A histidine sits among loops rich in proline and leucine on the surface of our target, plastocyanin from Anabaena variabilis. In this photosynthetic electron carrier, it helps hold the copper ion. Here we compare mutants of a 90-residue helical minibinder that covers the surrounding patch. However reasonable they look, all the structures and binding effects are computed, not measured.

The target sequence: ETYTVKLGSDKGLLVFEPAKLTIKPGDTVEFLNNKVPPHNVVFDAALNPAKSADLAKSLSHKQLLMSPGQSTSTTFPADAPAGEYTFYCEPHRGAGMVGKITVAG

The starting binder: DNPFENLFMIFAKRALKTDSMEKILNLFLKFKKDMQKLLEKELKKSKNKKETKEQARQLFESMRITAKFLIRKVAEKKGESSEKYNKYFQ

Modelled complex:
């Protein structure tokens, strides 16, 4: 299944919309550039179930999205560890632009 | 449908093409002036001046954050400090 997370809310707030979602291993999350650029999507190297920097790097998209409607996608591996994955927007992390994806067991 | 987005996109494309902290700052300062001029023009014809001001504010903040972030990333790549540029982004 594919889920969509907006980068910047429709009201122009510096948030992921939604900020929390639950998926299954093998699901895809599309990160859609929406409002108040710039945005990227970086998964925290420690805040994943495996505490694996390599896993976080493979899920991340550090390239800045500038244009509305640009998107990038992360497909979680079929063997993705169950648990909570924290991700953030690097330019806006100080403003609290942080999200959580839970991979169901 | 947001005239300030076009100006932001021109700024962003140029800022991404350089690895010079000083060039990024100069782009930001130039486009800050351009954004102010665009706002004055748009306010004269605006039917909702509050909304027009908010659109400009959002895209000005986007330019400011882009410049600040890119300058910091260039400094990190070169092993240098970006602190001398902080006063331009307050």
């Amino acid at each position: 299944e594919t889920y969509t997370v907006k980068l910047g809310s429709d009201k122009g707030l510096l948030v992921f919309e939604p900020a929390k979602l639950t998926i299954k291993p093998g699901d895809t999350v599309e990160f859609l550039n929406n409002k108040v650029p710039p945005h990227n999507v970086v998964f925290d190297a420690a805040l994943n179930p495996a505490k694996s920097a390599d896993l976080a790097k493979s899920l991340s998209h550090k390239q800045l999205l500038m244009s509305p409607g640009q998107s990038t996608s992360t497909t979680f591996p079929a063997d993705a560890p169950a648990g909570e994955y924290t991700f953030y927007c690097e330019p806006h992390r100080g403003a609290g632009m942080v999200g959580k994806i839970t991979v169901a067991g | 449908d947001n005239p300030f987005e076009n100006l932001f996109m021109i700024f962003a494309k140029r800022a991404l093409k350089t690895d010079s902290m000083e060039k990024i700052l100069n782009l930001f300062l130039k486009f800050k002036k351009d954004m102010q001029k665009l706002l004055e023009k748009e306010l004269k014809k605006s039917k909702n001046k509050k909304e027009t001001k908010e659109q400009a504010r959002q895209l000005f903040e986007s330019m400011r954050i882009t410049a600040k972030f890119l300058i910091r990333k260039v400094a990190e790549k070169k092993g240098e400090s970006s602190e001398k540029y902080n006063k331009y982004f307050q």

The binder's first helix lies against the target's Pro37 and the stretch from Met66 to Pro68. Its third helix runs from target Val36 past that histidine, His92, to Glu90. This design is the current lead until a mutant outranks it, and each mutant is built on the lead of the moment.

Q58M, in the third helix, is disfavored by the calculation. The binder's Gln58 rests on target Val36, whereas methionine lies against Gly12 and Leu13 of a neighboring target loop. The binder shifts, and its Phe8 and Met9 leave target Met66, which may cost more than the new packing returns.

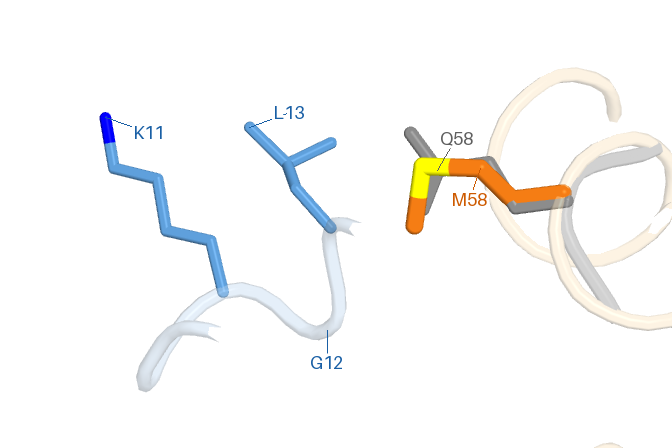
Q58M near target Lys11, Gly12 and Leu13, with the old binder overlaid on the new pose, the old side chain gray, the new one orange and the target blue. Each close-up shows one of several predicted models, with close polar atoms joined by dashes; some don't hold up in repeat predictions, and the text doesn't count them.

With K30I in the second helix and S82D in a loop, predicted affinity holds about level. Neither position makes a lasting contact with plastocyanin before or after. Some packing is lost elsewhere without evident cost, and the lead stays as it is.

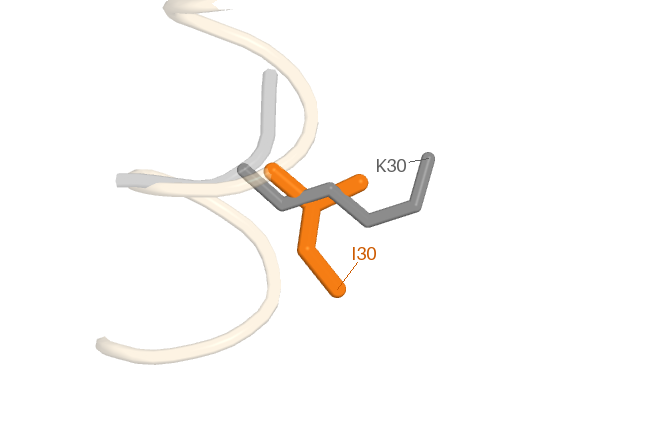
K30I, with no target residue close enough to draw.

Pairing A12V in the first helix with F69W in the third is predicted to be harmless, but no better. Tryptophan gives up phenylalanine's contact with target Leu64 and donates a hydrogen bond to the target's Glu90 backbone. Valine only grazes target Met66, where alanine fits closely, and the binder shifts, drawing its Phe8 and Met9 off that methionine. Gains and losses may cancel, and the pair is set aside.

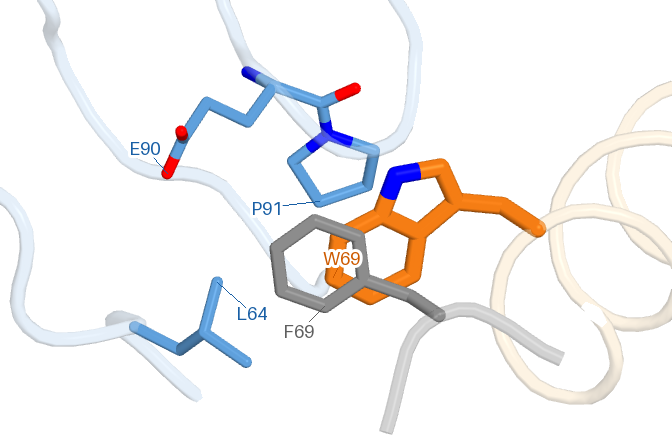
F69W beside target Leu64, Glu90 and Pro91.

F8L together with F69W is favored by the calculation. In the first helix, Leu8 keeps phenylalanine's contact with target Pro37 but not Met66. Trp69 lies on target Glu90 and Pro91 and again bonds to the Glu90 backbone, using a ring NH that phenylalanine lacks. The binder's Gln58 gains a hydrogen bond to the target's Lys11 backbone, while its Lys73 loses a salt bridge to Glu90. Neither replacement is tested alone, so they share the credit, and both enter the current lead.

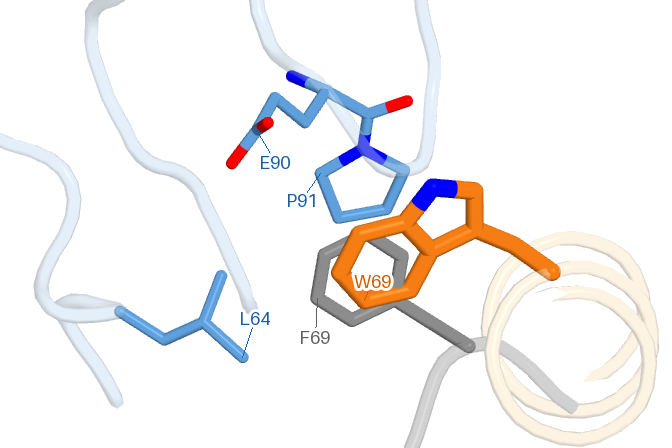
F69W and its target neighbors Leu64, Glu90 and Pro91.

M9N, in the first helix, makes little difference to predicted affinity and is not kept. The binder's Met9 leans on target Met66, while the shorter, polar asparagine just brushes Met66 and Ser67. That packing seems to contribute little.

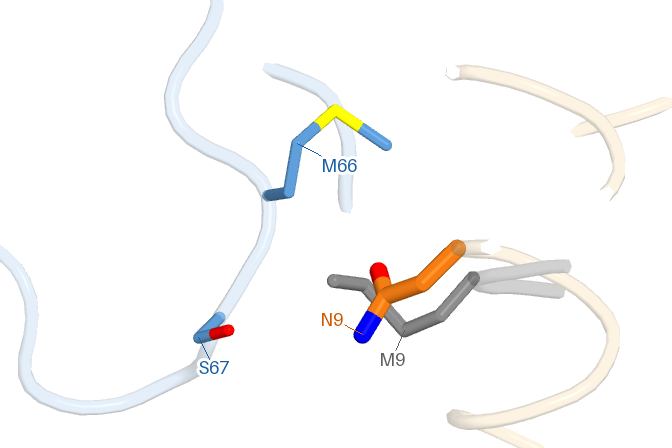
M9N next to target Met66 and Ser67.

When S62K, T66W and W69L are combined in the third helix, predicted affinity falls steeply. In the lead, Ser62 hydrogen-bonds to the target's His92 and to its backbone at Val36 and Pro37, while Thr66 touches target Pro38, Pro91 and His92. The mutant cannot be placed reliably, so its contacts are unknown, though crowding where these small residues sit is a plausible cause.

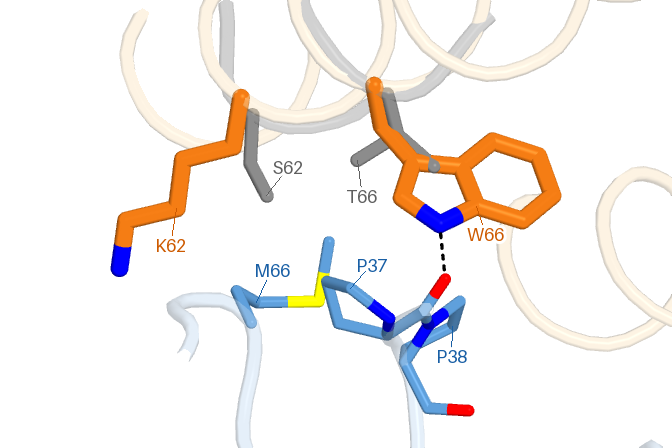
T66W and S62K near target Pro37, Pro38 and Met66, with the old binder overlaid on the new pose.

Q58N is predicted to be very harmful. Asparagine keeps glutamine's hydrogen bond to the target's Lys11 backbone but, being a carbon shorter, loses the packing on Gly12. The binder's Ser62 also loses hydrogen bonds to target Pro37 and His92. Perhaps holding on with a shorter side chain tugs the helix out of position.

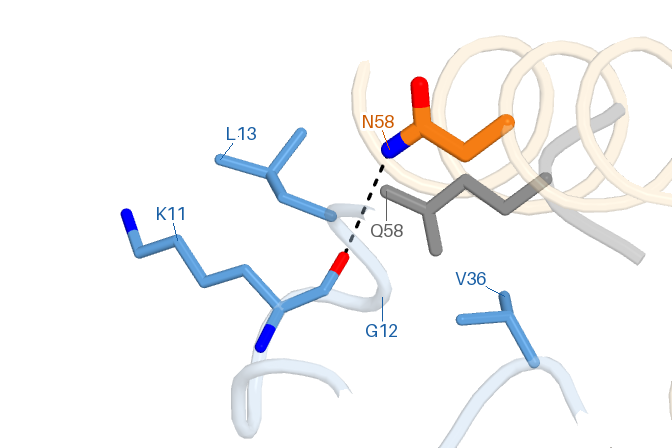
Q58N among target Lys11, Gly12, Leu13 and Val36.

The first-helix pair L8V and L16V is predicted to destabilize the complex. Val8 loses leucine's hold on target Pro37, and Val16 trades target Leu64 for Pro38 while staying on Met66. Binder Gln58 also lets go of target Lys11 and Gly12. Valine may lack the reach, although the two positions cannot be judged separately.

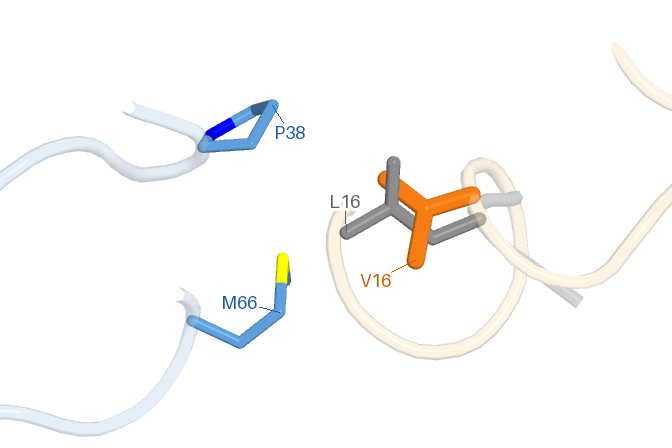
L16V by target Pro38 and Met66, with the old binder overlaid on the new pose.

Q58F is strongly disfavored by the calculation. The ring settles on target Gly12 and Leu13 but cannot reproduce glutamine's hydrogen bond to Lys11. Farther along the helix, the Ser62 backbone loses its bond to target His92 and Thr66 leaves target Pro91, so the cost may extend beyond position 58.

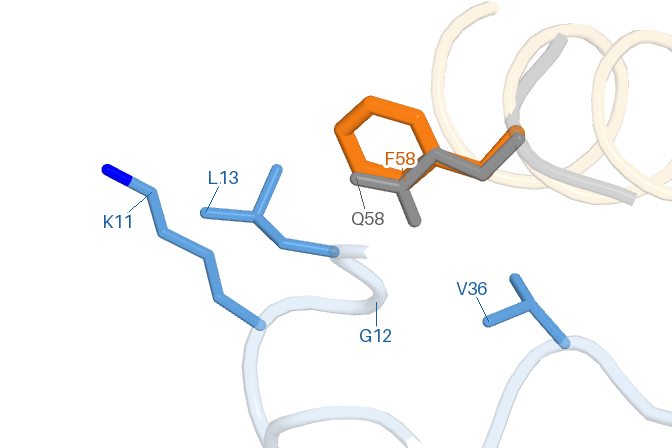
Q58F beside target Lys11, Gly12, Leu13 and Val36.

With Q58Y, predicted affinity falls. Tyrosine exchanges the target's Lys11 and Gly12 for Leu13 and Leu14, hydrogen-bonding to the Leu14 backbone. That apparently fails to repay the losses, which include the bond from binder Ser62 to target Val36 and some first-helix packing.

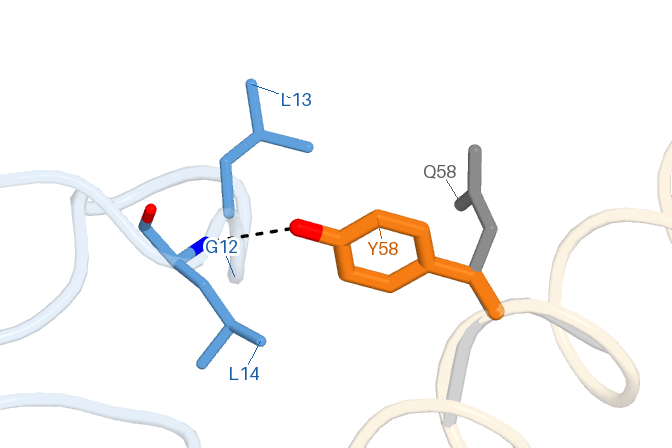
Q58Y near target Gly12, Leu13 and Leu14, with the old binder overlaid on the new pose.

W69I is predicted to destabilize the complex severely. Isoleucine touches target Leu64 and Glu90 but lacks tryptophan's backbone hydrogen bond and its contact with Pro91, and the whole binder moves. Flat aromatic rings stack well on proline, which suggests that Trp69 helps anchor the third helix.

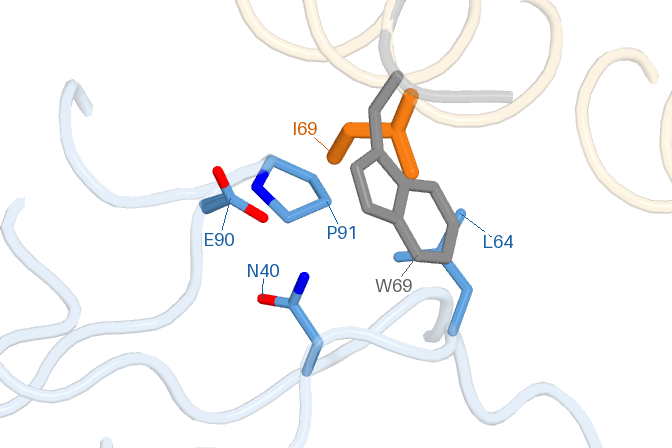
W69I amid target Asn40, Leu64, Glu90 and Pro91, with the old binder overlaid on the new pose.

L8M comes out roughly neutral in the calculation, and the lead keeps its leucine. Methionine preserves the contact with target Pro37 and adds Met66, while the third helix sheds some packing. Either nonpolar side chain appears to fit.

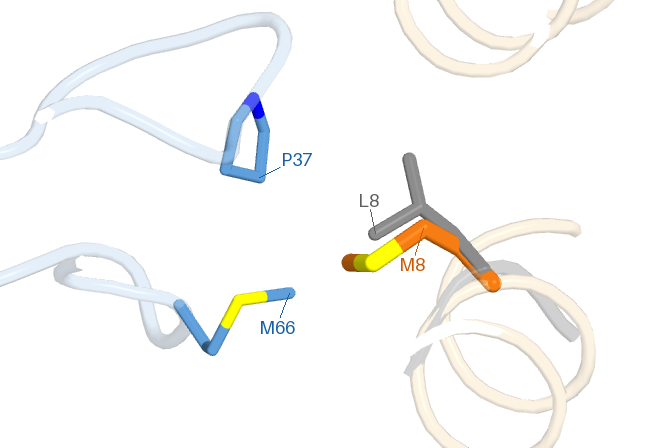
L8M alongside target Pro37 and Met66.

The combination of S62Y, T66H and W69R is predicted to be highly harmful. No dependable binding arrangement emerges, so there are no new contacts to inspect. Bulky rings may disrupt the hydrogen bonds around target His92, and removing the tryptophan from target Pro91 may add to the damage.

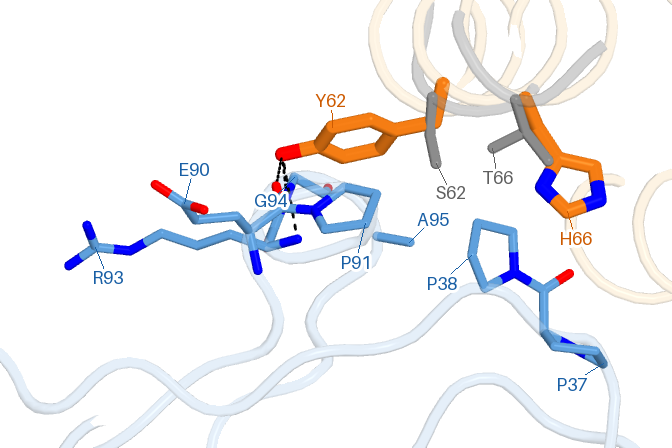
S62Y and T66H near target Pro37, Pro38, Glu90, Pro91 and Arg93 to Ala95, with the old binder overlaid on the new pose.

With Q58F, I65E and T66L, all in the third helix, predicted affinity rises. Phe58 replaces glutamine's hydrogen bond with packing across target Lys11, Gly12 and Leu13. Glu65 keeps isoleucine's contact with target His92 and also reaches Ala95. Leu66 gives up threonine's bond to His92 but sets a wholly nonpolar side chain against target Pro38 and Pro91. Since Q58F alone fares so poorly, one or both companions probably compensate for it or help seat the ring. All three join the current lead.

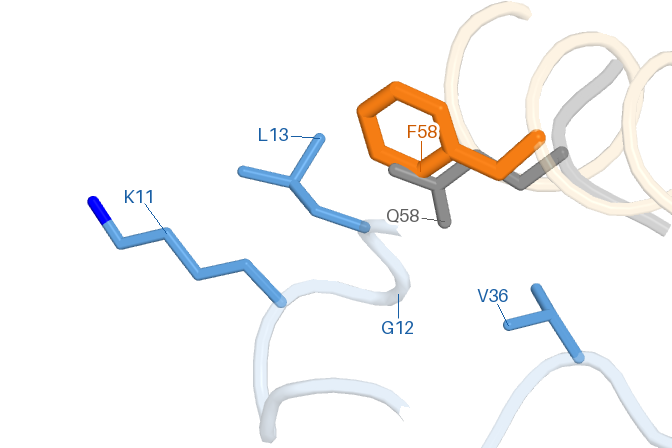
Q58F with target Lys11, Gly12, Leu13 and Val36.

F58H plus S62Y is heavily disfavored by the calculation. The lead's Phe58 covers the target loop around Gly12 and its Ser62 bonds to target Val36, Pro37 and His92, but the mutant has no trustworthy placement to compare. The same happens whenever Ser62 is enlarged, pointing to a tight space, though that change is never made alone.

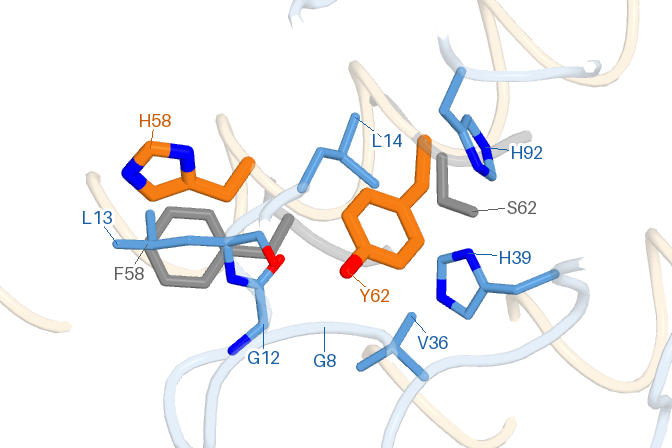
S62Y and F58H near target Gly12, Leu13, Leu14, Val36, His39 and His92.

L66W sends predicted affinity sharply down. Tryptophan retains leucine's contacts with target Pro38 and Pro91 and extends to Leu64 and Met66. The binder's Leu16 loses those same two partners, and its Glu65 comes off target His92. Although Trp69 picks up a hydrogen bond to target Glu90, the new ring seems to displace useful packing.

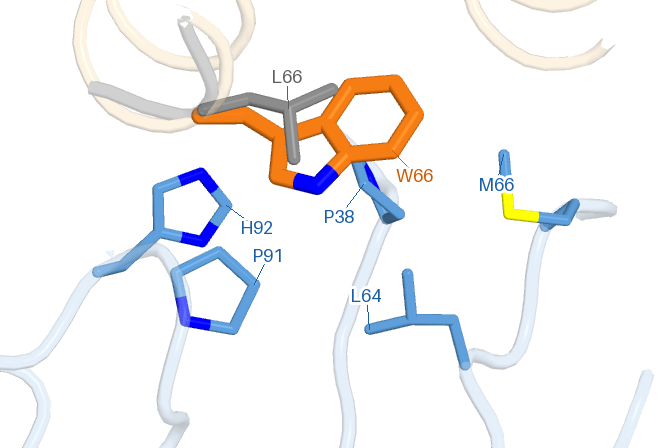
L66W among target Pro38, Leu64, Met66, Pro91 and His92.

L59A, in the third helix, is predicted to stabilize the complex. Leucine presses on target Val36, which alanine scarcely reaches. The binder's Glu5 now hydrogen-bonds to the Val36 backbone and meets target Lys35, and its Leu8 settles on Val36, although its Leu16 leaves target Met66. Trimming one helix may let the other approach this loop. The alanine is kept.

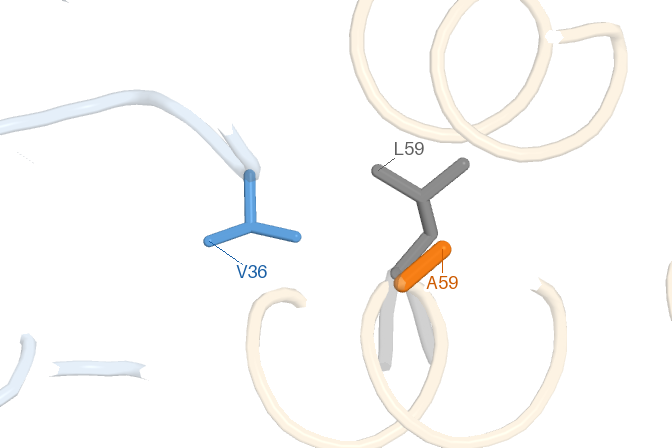
L59A next to target Val36.

That mutant is the best design overall. Carrying F8L, Q58F, L59A, I65E, T66L and F69W, it ranks far above the start and has a confidently predicted interface.

Its sequence: DNPFENLLMIFAKRALKTDSMEKILNLFLKFKKDMQKLLEKELKKSKNKKETKEQARFAFESMRELAKWLIRKVAEKKGESSEKYNKYFQ

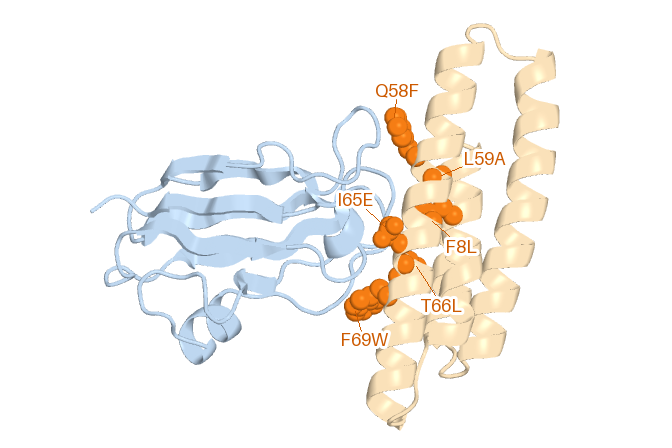
The final complex, with plastocyanin pale blue, the binder pale orange and side chains that differ from the start as orange spheres.

Against this target, the predictions favor a binder that covers the nonpolar loops and tucks a small polar residue between them. The third helix carries the core: serine at 62 to hydrogen-bond with target His92 and the Val36 and Pro37 backbone, a moderate side chain such as leucine at 66 against target Pro38 and Pro91, and a broad aromatic at 69 over target Glu90 and Pro91. Alanine is preferred to leucine at 59. Position 58 depends on its neighbors, with glutamine beating every single replacement tried and phenylalanine favored only alongside binder Glu65 and Leu66. On the first helix, leucine or methionine at 8 suits target Pro37, and position 9 tolerates asparagine.

The calculations argue against tryptophan at binder position 66, isoleucine at 69, shortening 8 and 16 together, and combinations that enlarge Ser62. A new contact is seldom predicted to pay when it unsettles the hydrogen bonds and packing around the target's histidine.